Side-chain swaps in a minibinder against an elapid V-set protein

The target is an immunoglobulin V-set domain-containing protein from Elapidae.

Target sequence: QCYLLWVMKWAFEFSKLSVDHLITKSGENVTFKYWSNSDVAVNRMTWERVQPDCVDLIIQCADSEMPVYGSDYQNRVECISESSILLRDVTASDYGMYRFSYHKVNGENGTGWIKLTTNSNGKLKESI

Starting 72-residue minibinder: VDDEESYPFIEFGDDLSFVEMVFSRGTLKALLLDFEGDEVWEVTATREDDSDEEEDLEEILDAVLEAFEALQ

Predicted structure:
Amino acid sequence: QCYLLWVMKWAFEFSKLSVDHLITKSGENVTFKYWSNSDVAVNRMTWERVQPDCVDLIIQCADSEMPVYGSDYQNRVECISESSILLRDVTASDYGMYRFSYHKVNGENGTGWIKLTTNSNGKLKESI
Amino acid sequence: VDDEESYPFIEFGDDLSFVEMVFSRGTLKALLLDFEGDEVWEVTATREDDSDEEEDLEEILDAVLEAFEALQ
């Protein structure tokens, strides 16, 4: 097998995580939401913009606490609930990868990933 | 703090990044983000020998990427 170099010294395990896709148009507002399968309430959620060269806070929403805003989002984002946010006036620079991290009142925590795009037809760019 | 090295973000080329990477005593744990494929992977790498010598971070990152490309 072609993996001899890494097998000789390192055992690797890769696990692919789910990424949800959300489509919007430039100039519109978009709602990011955590869709839980459980009735257990979320008491804190952190939303982040993830780019190849940085990770930036968008907003942290928490029960009974004021939101904590990322410096680049202070006038464009609000908590709709503990598990959802509104991002206003989307531009091309907003398309990309987002992460949320949740903490539930029962101590459960986790993360999720959302790709925001405007590609309405979904066709691959690499065909020719 | 004194038992592991943590790297919040390491960019690797235009399309791949390691995020929240922790390297400690022959074990690497990280998120590998593939921005071209819109994929996120959890990665664990464990050294198979019992050497006490610490590996160069660049060597393990190169090995992880080689292994990841082979998975594709």
């Amino acid at each position: 097998q072609c993996y001899l170099l890494w097998v000789m010294k390192w055992a690797f395990e890769f696990s692919k995580l789910s990424v949800d896709h959300l489509i919007t148009k430039s100039g519109e507002n978009v709602t990011f939401k955590y869709w839980s399968n459980s009735d257990v309430a979320v008491n804190r959620m952190t939303w982040e913009r993830v780019q190849p060269d940085c990770v930036d806070l968008i907003i942290q929403c928490a029960d009974s606490e004021m939101p904590v805003y990322g410096s680049d989002y202070q006038n464009r984002v609000e908590c709709i609930s503990e598990s959802s946010i509104l991002l206003r006036d989307v531009t091309a620079s907003d398309y990309g990868m987002y992460r949320f991290s949740y903490h539930k009142v029962n101590g459960e925590n986790g993360t999720g990933w959302i790709k925001l795009t405007t590609n309405s037809n979904g066709k691959l760019k690499e065909s020719i | 703090v004194d038992d592991e090295e943590s790297y919040p973000f390491i960019e690797f080329g235009d399309d791949l990044s390691f995020v929240e990477m922790v390297f400690s005593r022959g074990t690497l744990k990280a998120l590998l983000l593939d921005f071209e494929g819109d994929e996120v992977w959890e990665v664990t790498a464990t050294r198979e020998d019992d050497s006490d010598e610490e590996e160069d971070l660049e060597e393990i990152l190169d090995a992880v990427l080689e292994a990841f490309e082979a998975l594709q």

All structures here are modelled, and every statement about binding is a prediction drawn from them, not a measurement.

1. Swapping the binder's phenylalanine 35 to methionine, alanine 45 to glutamine and phenylalanine 68 to valine is expected to reduce affinity sharply against the starting design, our first reference. Originally, Phe35 lies against the target's Val50, Gln51 and Pro52, while Ala45 and Phe68 meet its Phe12 and Phe14, respectively. The variant cannot be placed reliably, so weakened hydrophobic packing is only a guess.

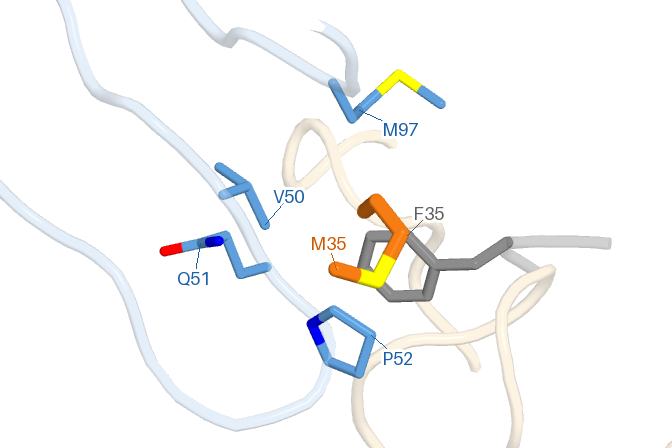
Phenylalanine 35 to methionine, overlaid on the earlier pose, with the old side chain gray, the new one orange and target Val50, Gln51, Pro52 and Met97 blue. These views use one predicted model apiece and draw its polar contacts as dashes; only those that persist from model to model count as bonds in the text.

2. With phenylalanine 9 to lysine, threonine 44 to arginine, valine 64 to tryptophan and alanine 70 to tryptophan, predicted affinity decreases steeply. Lys9 gains a salt bridge to target Asp53 but gives up the ring's broad contact from Pro52 to Val55. On the binder's helix, Trp70 reaches target Leu5, while Trp64 loses target Phe14. The new contacts apparently do not repay the lost packing.

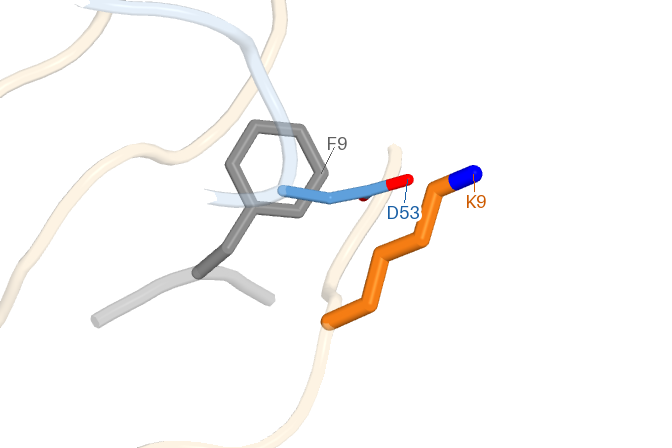
Phenylalanine 9 to lysine beside target Asp53, with the old binder overlaid on the new pose.

3. Changing glutamate 11 to arginine, glutamate 42 to lysine and phenylalanine 68 to tyrosine is expected to help, and all three swaps enter the reference. On the binder's first strand, Glu11 puts an acid against target Asp53; Arg11 forms a salt bridge there and also touches target Pro52. The other two positions keep their contacts, so charge complementarity at 11 is the likeliest explanation, though it is not isolated.

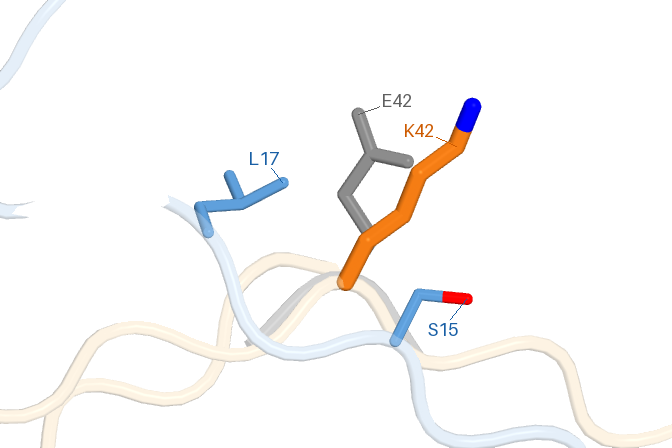
Glutamate 42 to lysine, with target Ser15 and Leu17.

4. Together, lysine 42 to arginine, arginine 47 to leucine and glutamate 48 to arginine are expected to hurt badly. In the reference, positions 42 and 48 make backbone hydrogen bonds to target Ser15 and Lys9, and Arg47 rests on target Trp10. The swaps may disturb the pairing of the binder's fifth strand with the target, but there is no dependable pose to check.

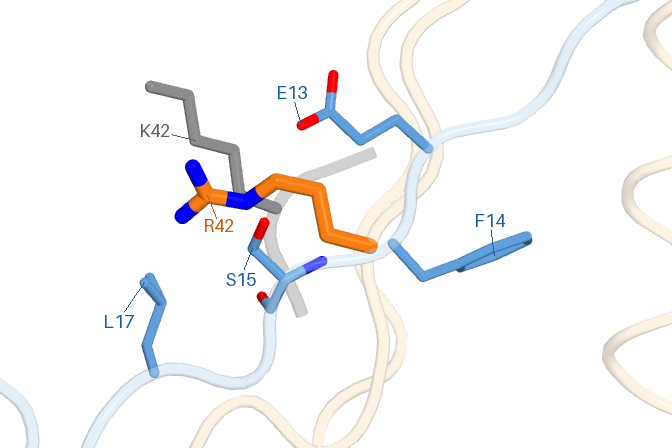
Lysine 42 to arginine, overlaid on the earlier pose near target Glu13, Phe14, Ser15 and Leu17.

5. This trial takes phenylalanine 9 to isoleucine, arginine 11 to glutamine, leucine 33 to isoleucine and lysine 42 to leucine. Predicted affinity holds about level, and the reference stays. Ile9 covers less of the target's loop, Gln11 lacks the salt bridge, and Ile33 and Leu42 lose target Val50 and Leu17, respectively. The contacts do not explain why this costs so little, but the bridge seems dispensable here.

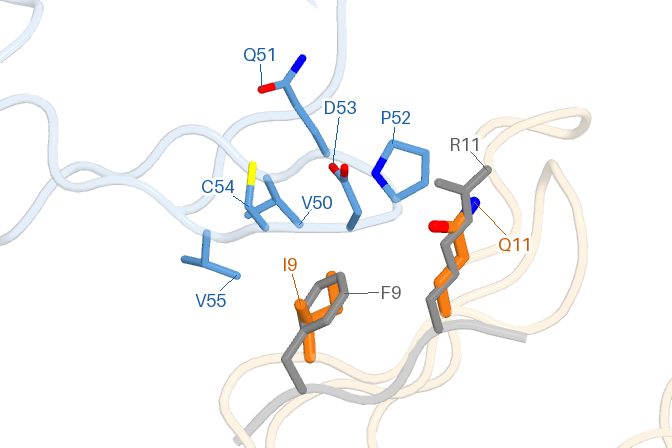
Phenylalanine 9 to isoleucine and arginine 11 to glutamine, along target Val50 through Val55.

6. Phenylalanine 9 to proline, glycine 26 to aspartate, alanine 63 to leucine and valine 64 to alanine are expected to reduce affinity. Pro9 loses target Pro52 and Val55, and Ala64 loses target Phe14, although Leu63 adds target Val7 and Met8. Position 26 only grazes target Trp10 either way. Thinner packing could be responsible, as could restricting two binder loops by adding a proline and removing a glycine.

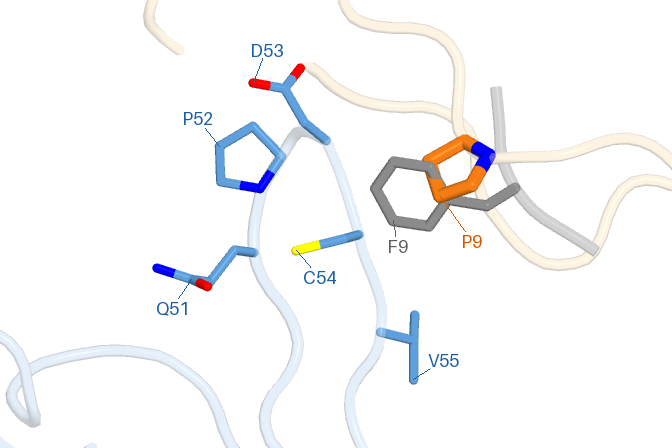
Phenylalanine 9 to proline, facing target Gln51 through Val55.

7. After swapping threonine 44 to valine, alanine 45 to leucine and alanine 67 to aspartate, predicted affinity decreases. All three keep their partners, including the backbone bond from 44 to target Glu13, though Lys42 slips off target Leu17. Chemistry suggests two causes: Asp67 presses a charge against the target's Phe12 and Phe14, and Leu45 may crowd its Trp10 and Phe12.

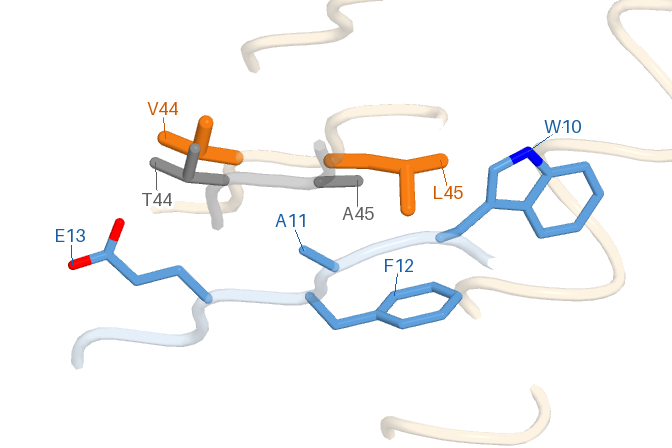
Alanine 45 to leucine and threonine 44 to valine, opposite target Trp10 through Glu13.

8. The combination of glutamate 48 to isoleucine, alanine 63 to leucine and leucine 71 to alanine is expected to hurt. Ile48 keeps the backbone bond to target Lys9 and packs more widely, and Leu63 adds target Val7. Ala71, however, touches target Tyr3 in place of Phe14. Uncovering that ring may outweigh the added contacts.

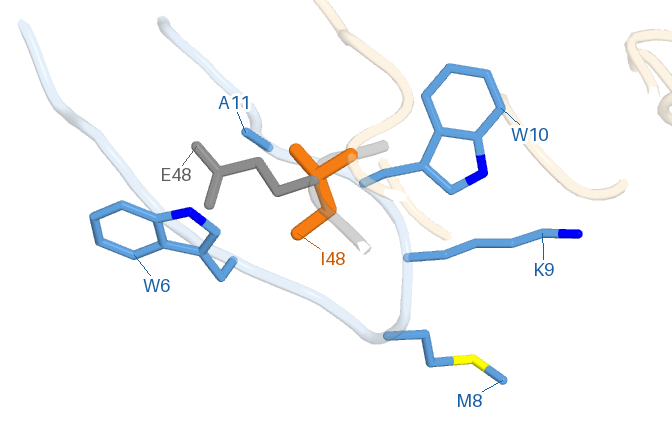
Glutamate 48 to isoleucine, among target Trp6, Lys9, Trp10 and Ala11.

9. Here the swaps are serine 17 to isoleucine, valine 40 to methionine, alanine 45 to tyrosine and valine 64 to tyrosine. Predicted affinity decreases greatly, and no trustworthy complex emerges. In the reference, Ser17 hydrogen-bonds to the backbone of target Pro52, and Val40 nestles among target Leu17, Val19 and Trp113. Isoleucine has no hydroxyl to offer, and the other three swaps plausibly overfill sites that are already packed.

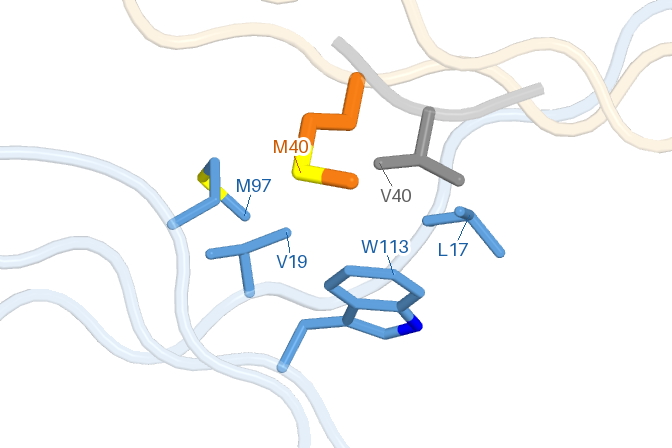
Valine 40 to methionine, with target Leu17, Val19, Met97 and Trp113.

10. On its own, aspartate 50 to threonine leaves predicted affinity essentially unchanged and is not kept. Neither side chain makes lasting contact from this binder loop, which probably explains the indifference. Lys42 loses its touch on target Leu17 at no evident cost.

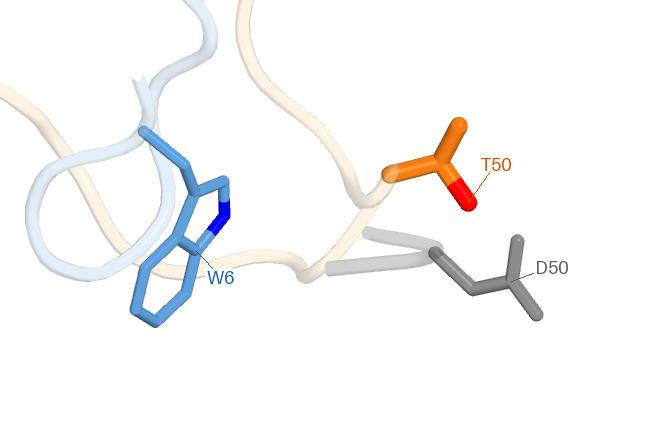
Aspartate 50 to threonine, shown with target Trp6.

11. Glutamate 20 to lysine, alanine 45 to tryptophan, aspartate 50 to leucine and leucine 71 to asparagine are expected to hurt severely. With no reliable pose, only the old contacts offer clues. Lys20 reverses the charge that pairs with target Arg99, Trp45 brings bulk toward target Trp10 and Phe12, and polar Asn71 replaces a hydrophobic partner of target Phe14.

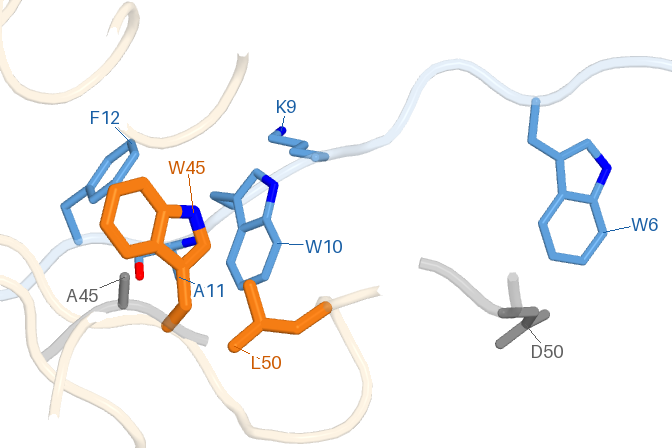
Alanine 45 to tryptophan and aspartate 50 to leucine, overlaid on the earlier pose near target Trp6 and Lys9 through Phe12.

12. Taking arginine 11 to asparagine, glutamate 20 to tyrosine, valine 64 to isoleucine and tyrosine 68 to isoleucine is expected to reduce affinity markedly. Asn11 trades the salt bridge with target Asp53 for a hydrogen bond, Tyr20 abandons target Arg99, and neither isoleucine reaches target Phe14. Since trial 5 tolerates losing the Asp53 bridge, the other losses look more important.

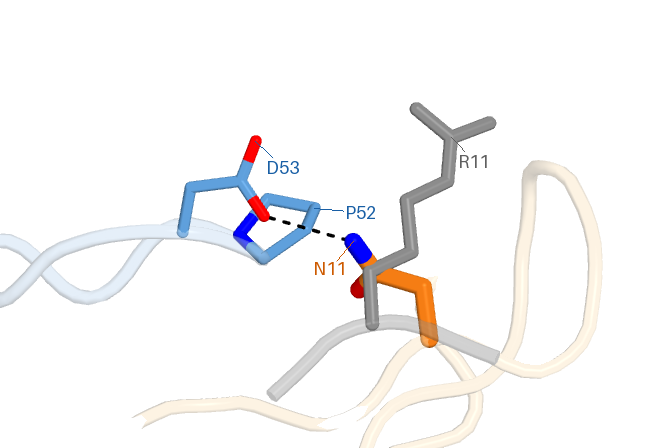
Arginine 11 to asparagine by target Pro52 and Asp53, with the old binder overlaid on the new pose.

13. With glutamate 20 to glutamine, lysine 42 to arginine and aspartate 49 to asparagine, predicted affinity decreases sharply, and the binder's placement becomes uncertain. Asp49 only brushes target Met8 and Lys9, so suspicion falls on neutralizing the partner of target Arg99. Yet Arg42 also appears in trial 4 and may share the blame.

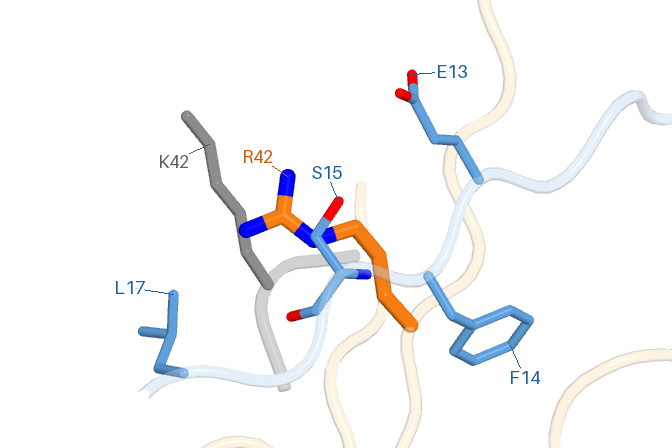
Lysine 42 to arginine, superposed on the earlier pose beside target Glu13, Phe14, Ser15 and Leu17.

14. The single swap of aspartate 38 to glycine is expected to enhance affinity, and it joins the reference. Asp38, on the fifth strand, forms a salt bridge with target Lys115, which Gly38 scarcely contacts. Elsewhere, however, the binder's Asp15 pairs with target Lys125, Leu31 meets target Trp113 and Phe35 reaches target Met97. Glycine's small size and backbone freedom may let the surrounding binder settle more closely.

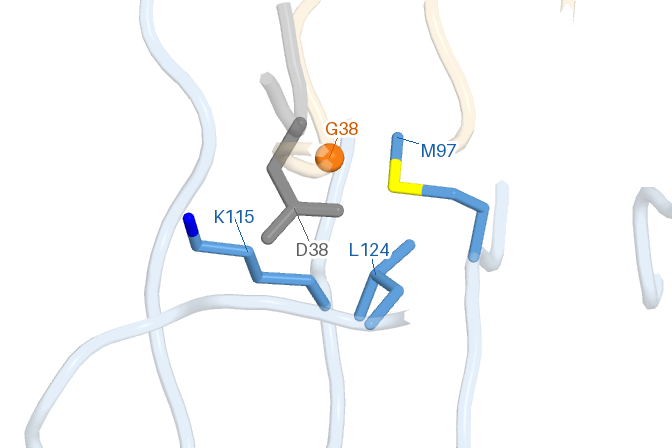
Aspartate 38 to glycine, near target Met97, Lys115 and Leu124.

15. Next come phenylalanine 9 to isoleucine, alanine 63 to glutamine, valine 64 to alanine and leucine 71 to methionine. Predicted affinity increases, and the reference takes all four. Ile9 retains target Pro52 through Val55, and Met71 retains target Tyr3, Leu5 and Phe14. Gln63 adds target Val7, while binder Glu66 loses it; Ala64 leaves target Phe14, and binder Val19 gains target Trp113. A subtle repacking seems plausible, with no one swap clearly responsible.

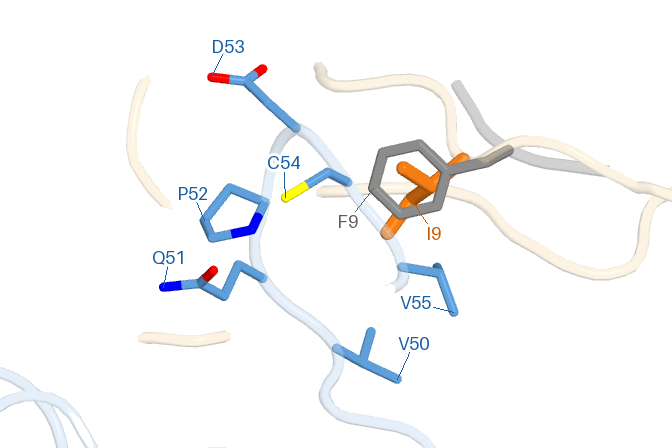
Phenylalanine 9 to isoleucine, against target Val50 through Val55.

16. Swapping leucine 33 to isoleucine makes no appreciable difference to predicted affinity, so the reference stands. On the binder's fourth strand, Ile33 holds target Trp113 but loses target Val50, as in trial 5, suggesting that this second contact matters little.

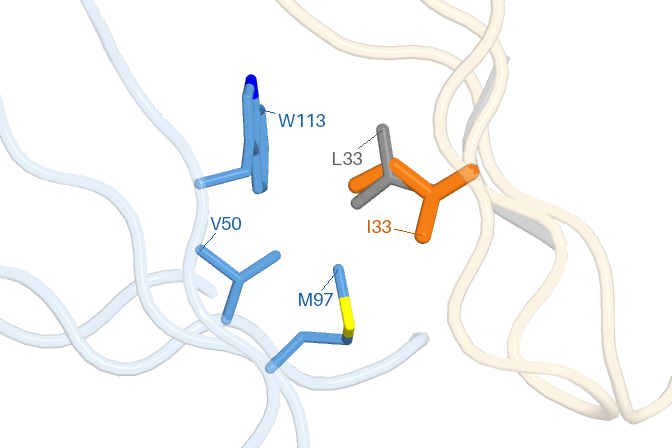
Leucine 33 to isoleucine, with target Val50, Met97 and Trp113.

The best design is that of trial 15, with a confidently modelled interface and far better predicted binding than the start. It carries Arg11, Lys42 and Tyr68 from trial 3, Gly38 from trial 14, and Ile9, Gln63, Ala64 and Met71.

Final sequence: VDDEESYPIIRFGDDLSFVEMVFSRGTLKALLLDFEGGEVWKVTATREDDSDEEEDLEEILDQALEAYEAMQ

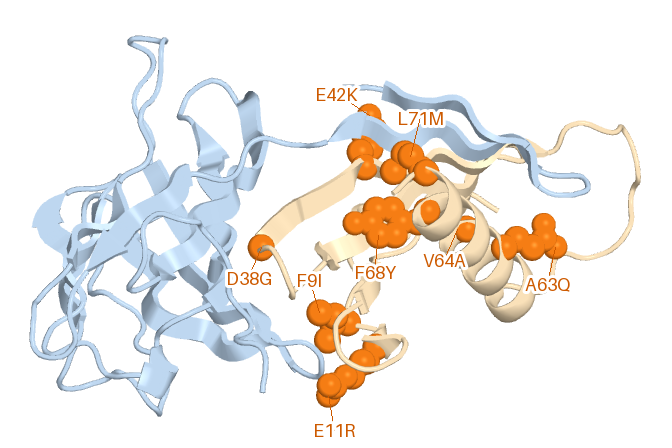
The final complex, with the target pale blue, the binder pale orange and side chains that differ from the start as orange spheres.

The predictions favor a binder whose residues 40 to 48 pair backbone to backbone with the target's Lys9 to Leu17, flanked by hydrophobic packing. The target's Trp10, Phe12 and Phe14 suit alanines at binder positions 45 and 67, an aromatic ring at 68 and leucine or methionine at 71. Aliphatic residues at 19, 31, 33 and 40 cover target Trp113, while Phe35 and isoleucine or phenylalanine at 9 cover the target's Val50 to Val55. The models also favor glutamate at 20 opposite target Arg99, glycine at 38 and, less strictly, arginine at 11 opposite target Asp53.

They disfavor enlarging Ala45, replacing Glu20, charging position 67, stripping side chains away from target Phe14, and placing arginine at 42 or lysine or proline at 9. These cautions all rest on combined swaps; only the predicted benefit of Gly38 is seen in isolation.